The target was a Zn-dependent hydrolase (glyoxylase) from Cyanobacteriota, or possibly one domain of it.

Target sequence: MKSTLSTSQSLARLSKPPRLILSEIGASAAPHHPAIYAFPPNRDTLGGTAYFIVESSASGSVNILVDCPAWNETCQAFLQQHGGVQWLFLTHRNSIGQAQTVQQIFDCNIVMQEQEAYLLPGSKVTTFHHTLTLTPQTRAIWTPGHSPGSSCLYHSGFGGVLFTGRHLLPTPQGVLSPIRIPKTFHWQRQLNSVQKLIDEFSPDTLNIICPGANLGFLRGQLALEQGYDRIKNALATQTAGEK

Starting nanobody, numbered sequentially: EVQLVESGGGLVQAGGSLRLFCAASGFTFSDSDIAWLRQAPGKRREWVADIGTDGNTLYADSVKDRFTISRDNAKNTVSLQMNSLKPEDTAIYFCARYIVPRPGTVIDSGDNQVYWGQGTQVTVSS

In silico complex, binder last:
């Protein structure tokens, strides 16, 4: 069989590698310096952005994959090169993608809020109700509204980083907001969940927002600073009578 | 039931030393990673040091070369020797137990995979 341009073009459609978005500078051979990467948008998750937290404990890697990236050779090689996946945290049902394949390859523990875990029959899933601490620096927070089990992940590094899934997203104007769609499970609960985050955090404990989609609206930025102020402003805009 | 109890905190002058202890029970101590974290008023809880099952250690840059973490598996204790203390080290210090996931293990569902002690106050006067 002679190779064709169609075959070469199919093979050449490999995804771009993840981009480093946060790291501590000057860390060489220092294993306990977290780094955070963002993956290109994933069609299997409706254009979602997955994140990868690379972190070591004294006993080895404690890497957390937040939502599923597009599954391809580039993604798999990257994850293997950085110590594999120990935790796969799924923010909500539309972020599942190829989670079962990820678990099959890395033997990771999948974490998902209990009301959505039924969508992964036969998988090893660690569930939670309100919260779950994964590492001393990392915890899950239930923020229902977009879906019944919609959740955020918090990492205490970098002044506090919140991975919001689709609970909070950039608008076309680049502003962080809860976004109501026809498939929103419960809009008032989504707004209540934003208030919960305002009550949970402060400017000193929440610096960075990593949204689970719509990063294209950020015009080359991959995360949002001043995270606490942004979630406060997001709720204030909604309670001003917006639909 | 998993229990962690911190002790050894107190008031010390800048440049001084303290040794903190974490006494552990209710789990297989030799299979757990133990971390020290600290929290100053109005600040986030931050990681300080970590000691693994094989005795390997890690330190935050802010405390490296001043703090030493060690474990005594016979006594089920972890200690944190803190030297050359600065006012910015003032905080409540917590020890935490956690398990690094390994191939073939199933982590039980629950509210937390990390267990915390109650904390011990360290105050460094200028």
């Amino acid at each position: 069989m002679k190779s064709t341009l169609s075959t070469s073009q199919s093979l050449a459609r490999l995804s771009k590698p993840p981009r480093l978005i946060l790291s501590e500078i000057g860390a060489s051979a220092a294993p306990h310096h977290p780094a955070i990467y963002a993956f290109p948008p994933n069609r299997d998750t409706l254009g979602g952005t997955a994140y990868f937290i690379v972190e070591s404990s004294a006993s080895g890697s404690v890497n957390i994959l937040v939502d599923c990236p597009a599954w391809n050779e580039t993604c798999q090689a990257f994850l293997q090169q950085h110590g594999g996946v120990q935790w796969l945290f799924l923010t909500h049902r539309n972020s599942i993608g190829q989670a079962q394949t990820v678990q099959q390859i890395f033997d990771c523990n999948i974490v998902m809020q209990e009301q959505e875990a039924y969508l992964l029959p036969g998988s090893k899933v660690t569930t939670f109700h309100h919260t779950l601490t994964l590492t001393p620096q990392t915890r899950a927070i239930w923020t229902p509204g977009h879906s019944p089990g919609s959740s955020c992940l918090y990492h205490s590094g970098f002044g506090g980083v919140l991975f919001t899934g689709r609970h909070l997203l950039p608008t076309p104007q680049g502003v962080l907001s809860p976004i109501r769609i026809p498939k929103t499970f419960h809009w008032q609960r989504q707004l209540n969940s934003v208030q919960k985050l305002i009550d949970e955090f402060s400017p000193d404990t929440l610096n960075i927002i990593c949204p689970g989609a719509n990063l294209g609206f950020l015009r080359g930025q991959l995360a949002l600073e001043q995270g606490y102020d942004r979630i406060k402003n997001a709720l204030a805009t909604q309670t001003a009578g917006e639909k | 039931e998993v229990q962690l109890v911190e002790s050894g905190g107190g008031l010390v002058q800048a440049g001084g030393s303290l040794r903190l202890f974490c006494a552990a029970s209710g789990f297989t101590f030799s299979d757990s990673d133990i971390a020290w974290l600290r929290q100053a008023p109005g600040k986030r809880r931050e990681w300080v040091a970590d000691i693994g099952t094989d005795g390997n250690t890690l330190y935050a840059d802010s405390v490296k070369d001043r703090f030493t973490i060690s474990r005594d598996n016979a006594k089920n204790t972890v200690s944190l020797q803190m030297n050359s203390l600065k006012p910015e080290d003032t905080a409540i210090y917590f020890c935490a137990r956690y398990i690094v996931p390994r191939p073939g293990t199933v982590i039980d569902s629950g509210d937390n995979q990390v267990y915390w002690g109650q904390g011990t106050q360290v105050t460094v006067s200028s």

Structures were computed rather than measured, as was whether each change strengthened, weakened or preserved binding.

The first variant changed threonine 53 to serine in CDR2 and aspartate 111 to glutamate in CDR3, and predicted affinity stayed about level. Thr53 had only grazed target Ser59, and Ser53 made no consistent contact; Glu111, like Asp111, just brushed target Leu132. Both positions seemed peripheral, although binder Asn112 lost a hydrogen bond to target Thr133. The starting design remained the current lead.

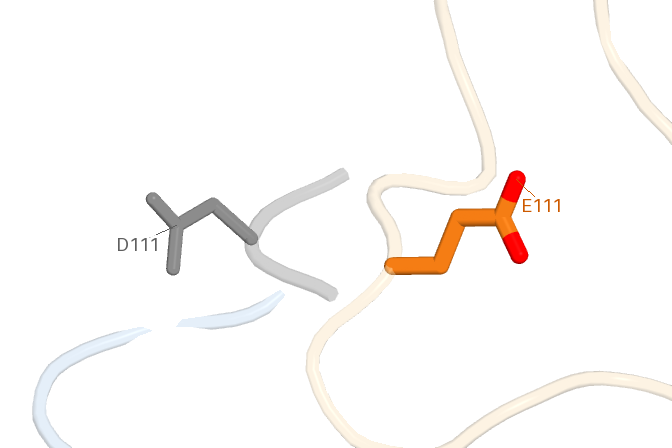
Aspartate 111 to glutamate, with the old binder laid onto the new pose, the old side chain gray and the new orange; target residues, otherwise blue, were too distant to draw. Only one of the repeated predictions is pictured each time, with dashes for its possible hydrogen bonds; the description keeps to bonds found in a majority of the models.

With leucine 58 to glutamate in CDR2 and glycine 110 to asparagine in CDR3, predicted affinity fell sharply. Leu58 had rested against target Pro31, Ser57 and Ala58, and Gly110 had hydrogen-bonded backbone to backbone with target Thr127. The variant could not be placed reliably. A carboxylate may have been costly beside proline and alanine, but neither change was isolated.

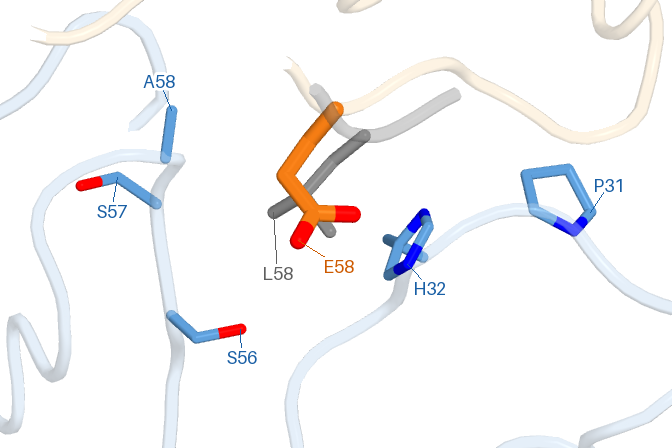
Leucine 58 to glutamate, with target Pro31, His32, Ser56, Ser57 and Ala58.

Changing aspartate 33 to leucine in CDR1 and aspartate 108 to asparagine in CDR3 left predicted affinity lower. Leu33 touched target Ala58 but could not replace Asp33's hydrogen bond to target Ser59. Position 108 was marginal in either form, yet its neighbor Ser109 lost part of its hold on target Thr127. Either loss could have contributed.

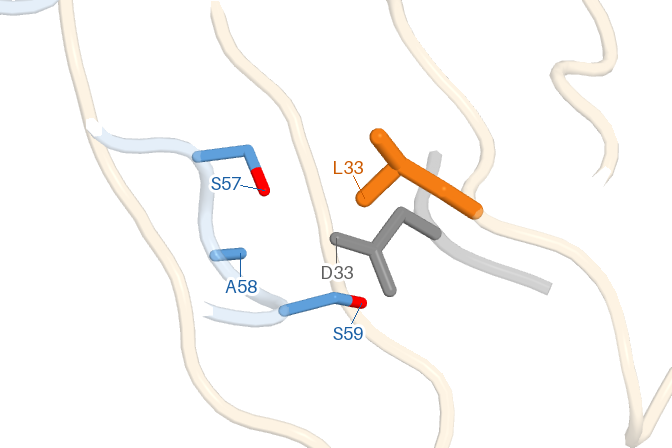
Aspartate 33 to leucine, with target Ser57, Ala58 and Ser59.

Glycine 110 to leucine, made alone, left predicted affinity essentially unchanged. The backbone bond to target Thr127 disappeared, as did hydrogen bonds from binder Asn112 and Gln113 to target Thr133, and the leucine found no lasting partner. The contacts did not explain this tolerance, and the change was not kept.

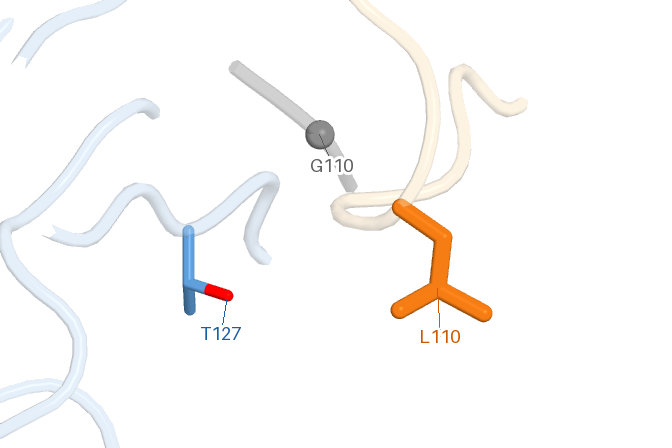
Glycine 110 to leucine, with target Thr127.

After glutamine 113 to asparagine in CDR3, predicted affinity rose. Both residues touched target Trp87 and paired with the backbone of target Thr133. The asparagine, however, lay against target Leu134 instead of Leu132 and hydrogen-bonded to the Leu134 backbone. Being a methylene shorter probably positioned its amide better along this strand. This variant became the current lead.

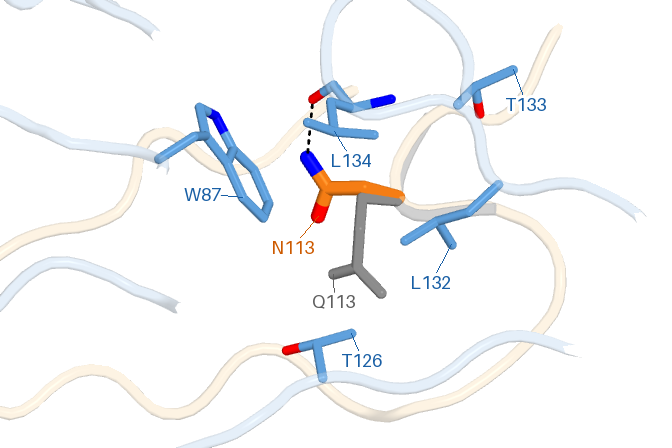
Glutamine 113 to asparagine, with target Trp87, Thr126, Leu132, Thr133 and Leu134.

The next variant combined tyrosine 98 to tryptophan with valine 106 to tryptophan, both in CDR3, and its predicted affinity was higher. Trp98 kept the tyrosine's contacts with target Ser57 and Pro136 and also reached Val62 and Thr135. Where Val106 had skimmed target Lys124, Trp106 spread across target Gln103, Asp107, Cys108, Asn109 and Lys124. The broad indole rings plausibly buried more surface, though the credit could not be divided. Both joined Asn113 in the current lead.

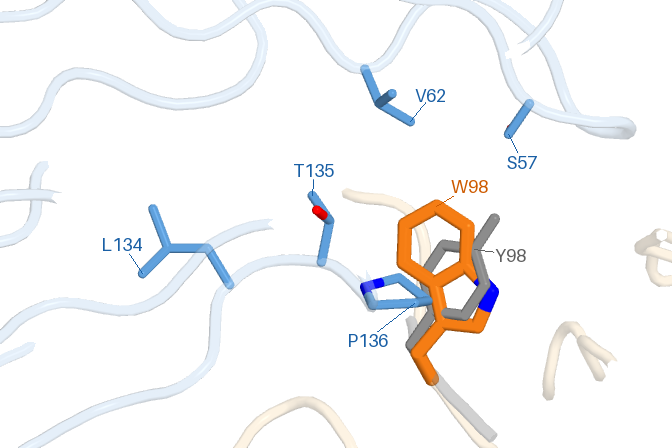
Tyrosine 98 to tryptophan, with target Ser57, Val62, Leu134, Thr135 and Pro136.

On returning asparagine 113 to glutamine, predicted affinity fell steeply. The glutamine engaged target Thr133 but lost the asparagine's contacts with Trp87 and Leu134. The nanobody also shifted, taking its Trp98 off target Ser57 and Val62 and its Leu37 off target Pro136. This suggested that the shorter amide helped seat the wider interface, and Asn113 stayed.

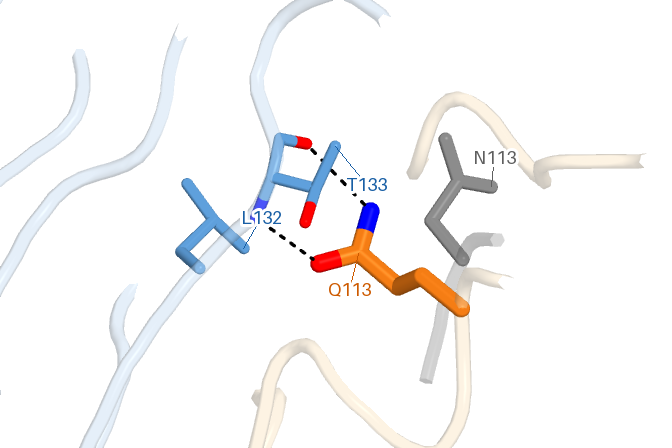
Asparagine 113 to glutamine, with target Leu132 and Thr133 and the old binder laid onto the new pose.

Pairing glycine 52 to tyrosine in CDR2 with tryptophan 98 to histidine gave a much lower predicted affinity. No dependable pose emerged, so the new contacts were unknown. Gly52 had sat just within reach of target Ala58 and Ser59, where a tyrosine might not fit, while the smaller, more polar histidine might cover target Val62 and Pro136 poorly. Either or both could have been responsible.

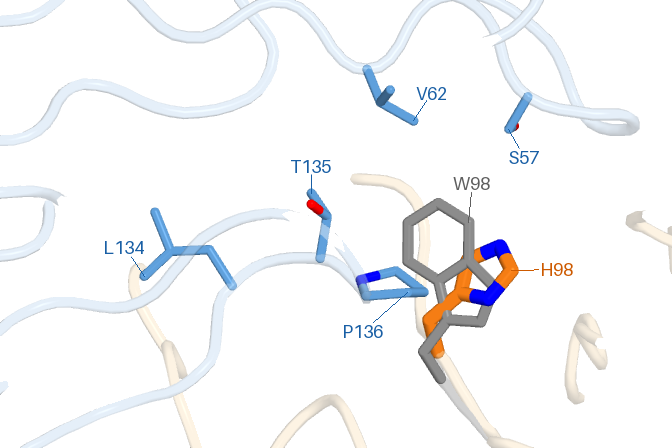
Tryptophan 98 to histidine, with the variant laid onto the earlier pose beside target Ser57, Val62, Leu134, Thr135 and Pro136.

When tryptophan 98 to tyrosine was combined with isoleucine 107 to threonine in CDR3, predicted affinity fell. Tyr98 no longer reached target Val62 or Thr135. Ile107 had leaned on target Trp87 and Thr126 while its backbone bonded to Asn109 and Thr126, and Thr107 sustained none of this. New contacts, including a salt bridge from binder Lys43 to target Asp204, apparently did not offset the reduced packing at the two sites.

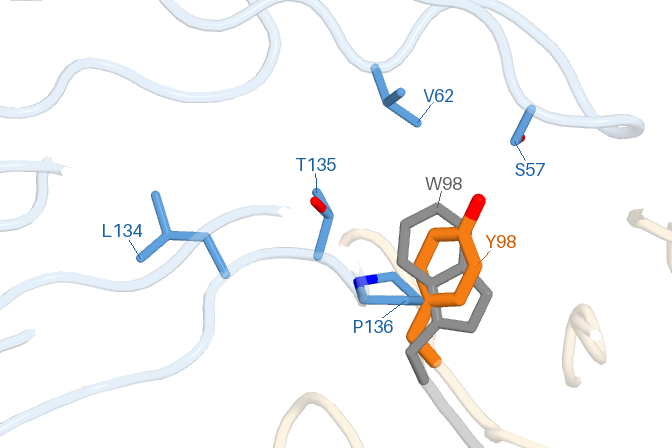
Tryptophan 98 to tyrosine, with target Ser57, Val62, Leu134, Thr135 and Pro136.

Leucine 58 to arginine made little difference to predicted affinity. The arginine stayed against target Ser56, Ser57 and Ala58 but left Pro31 and His32, while binder Thr53 gained a backbone hydrogen bond to target Ser59. Arginine's long aliphatic stem may have partly stood in for leucine. The current lead kept Leu58.

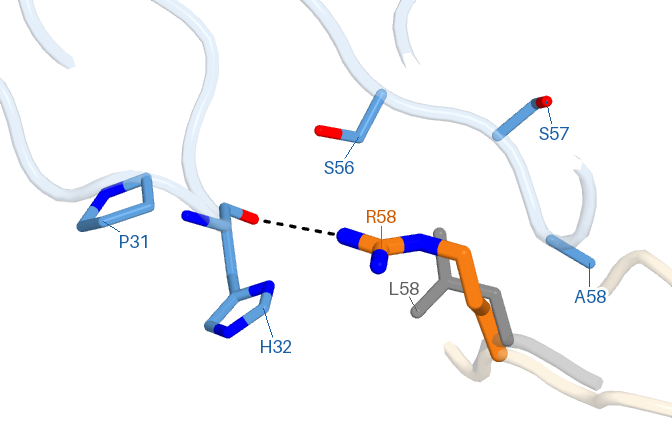
Leucine 58 to arginine, with target Pro31, His32, Ser56, Ser57 and Ala58.

With asparagine 56 to tyrosine in CDR2, predicted affinity held about steady. The ring settled against target Ala58, which the asparagine had only brushed, but binder Leu58 lost contact with target Ser56. These small differences may have cancelled, and the change was set aside.

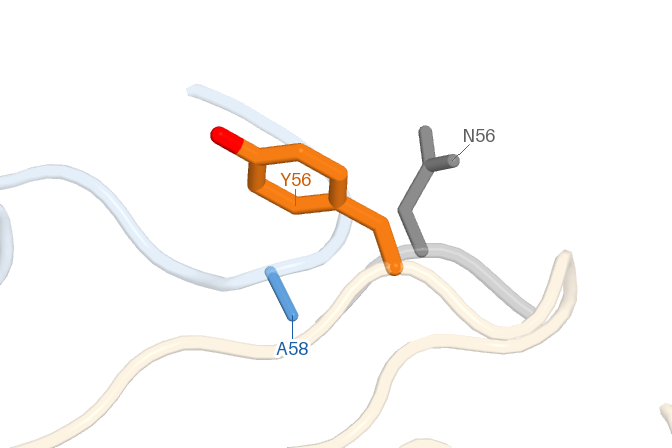
Asparagine 56 to tyrosine, with target Ala58.

Changing valine 100 to alanine in CDR3 roughly preserved predicted affinity. The alanine scarcely reached target Ser59 and Val62, where the valine had rested, but binder Pro101 picked up the Val62 contact and perhaps compensated. Val100 remained in the current lead.

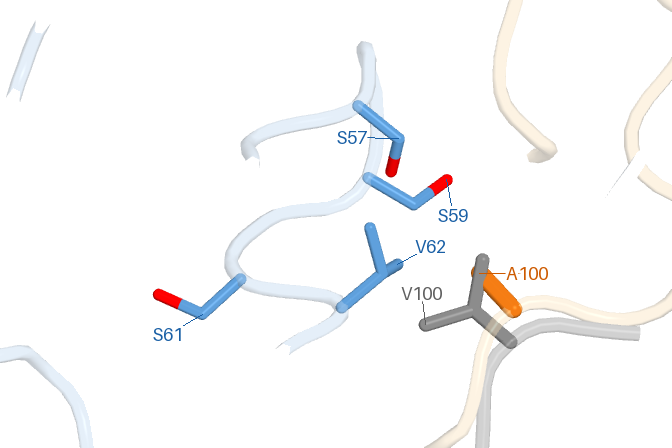
Valine 100 to alanine, with target Ser57, Ser59, Ser61 and Val62.

For tryptophan 106 to tyrosine together with asparagine 112 to tyrosine, both in CDR3, predicted affinity was far lower. Tyr106 touched target Lys124 and Val125 and bonded to the Val125 backbone, but gave up the patch around target Asp107. Tyr112 lost the asparagine's hydrogen bond to the backbone of target Thr133, and binder Gly110 came unpaired from target Thr127. The loop seemed to fit these strands less well, though neither change could be blamed alone.

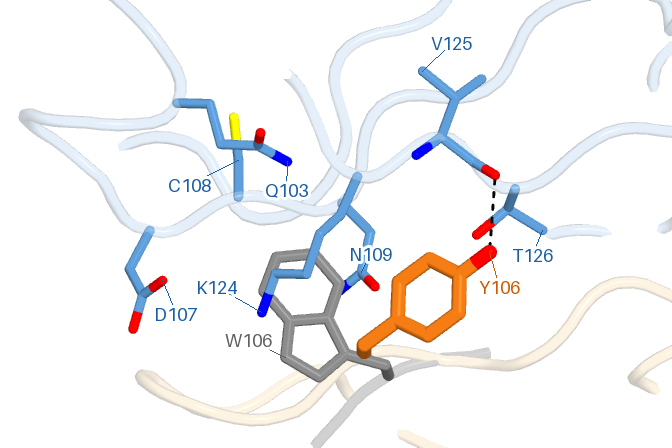
Tryptophan 106 to tyrosine, with target Gln103, Asp107 through Asn109, and Lys124 through Thr126.

Leucine 58 to isoleucine left predicted affinity much as it was. The isoleucine still covered target Pro31, His32, Ser57 and Ala58, missing only Ser56, which suggested that these loops accepted either branching pattern. The change was not carried forward.

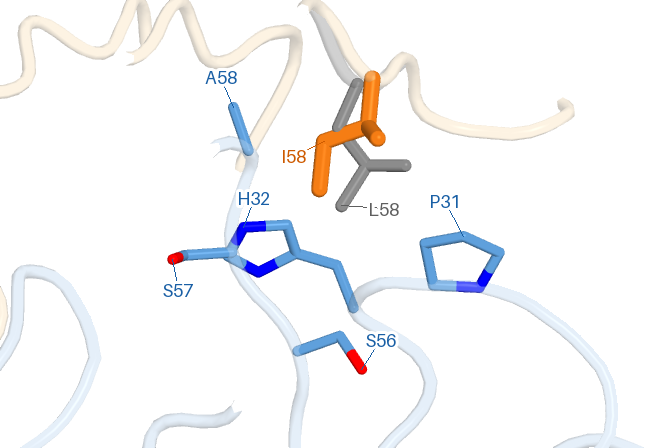
Leucine 58 to isoleucine, with target Pro31, His32, Ser56, Ser57 and Ala58.

With aspartate 54 to asparagine in CDR2 and isoleucine 107 to phenylalanine, predicted affinity rose. Position 54 had no consistent target contact before or after. Phe107 kept the backbone bond to target Thr126 and the contact with Trp87, and now lay against target Asn109 rather than hydrogen-bonding to it. Binder Asn112 and Asn113 gained contacts with target Thr133, though Asn113 left target Trp87. Aromatic packing on Trp87 was the likelier cause, but removing the charge at 54 could also have helped. Both changes were kept.

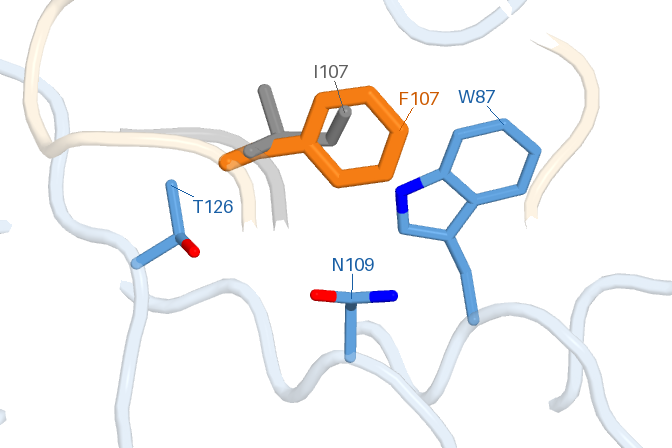
Isoleucine 107 to phenylalanine, with target Trp87, Asn109 and Thr126.

That variant was the best overall, carrying Asn54, Trp98, Trp106, Phe107 and Asn113. Its predicted affinity was far higher than the starting design's, and its interface was modelled with confidence.

Final sequence: EVQLVESGGGLVQAGGSLRLFCAASGFTFSDSDIAWLRQAPGKRREWVADIGTNGNTLYADSVKDRFTISRDNAKNTVSLQMNSLKPEDTAIYFCARWIVPRPGTWFDSGDNNVYWGQGTQVTVSS

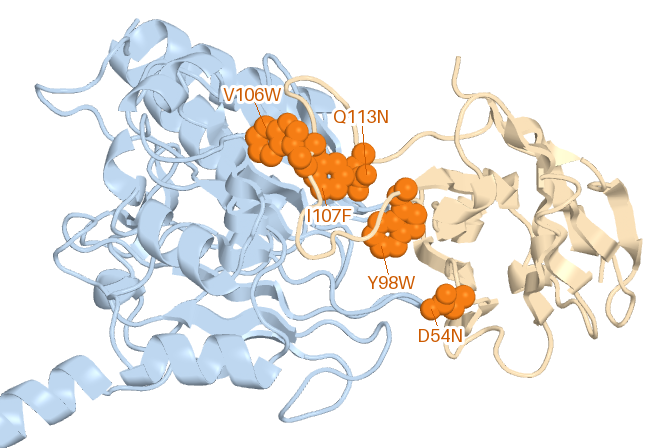
The whole final complex, with the target pale blue, the binder pale orange and the side chains that differed from the start as orange spheres.

The predictions favored a CDR3 that hydrogen-bonded along the target strands at Thr126, Thr127, Thr133 and Leu134, with large nonpolar side chains alongside. The clearest preference, isolated in both directions, was for the short amide of binder Asn113. Paired changes supported tryptophan at 98 against target Val62 and Pro136, tryptophan at 106 near target Lys124, and phenylalanine at 107 against target Trp87. They also argued for keeping the hydrogen-bonding side chains of binder Asp33 and Asn112. Binder position 58 accepted leucine, isoleucine or arginine, all offering aliphatic surface, while 53, 56, 100, 110 and 111 each tolerated a substitution without benefit.

The predictions disfavored glutamine at binder position 113. With less certainty, because each came with a second change, they also disfavored smaller rings at 98 or 106, threonine at 107, glutamate at 58, leucine at 33, asparagine at 108 or 110, and tyrosine at 52 or 112.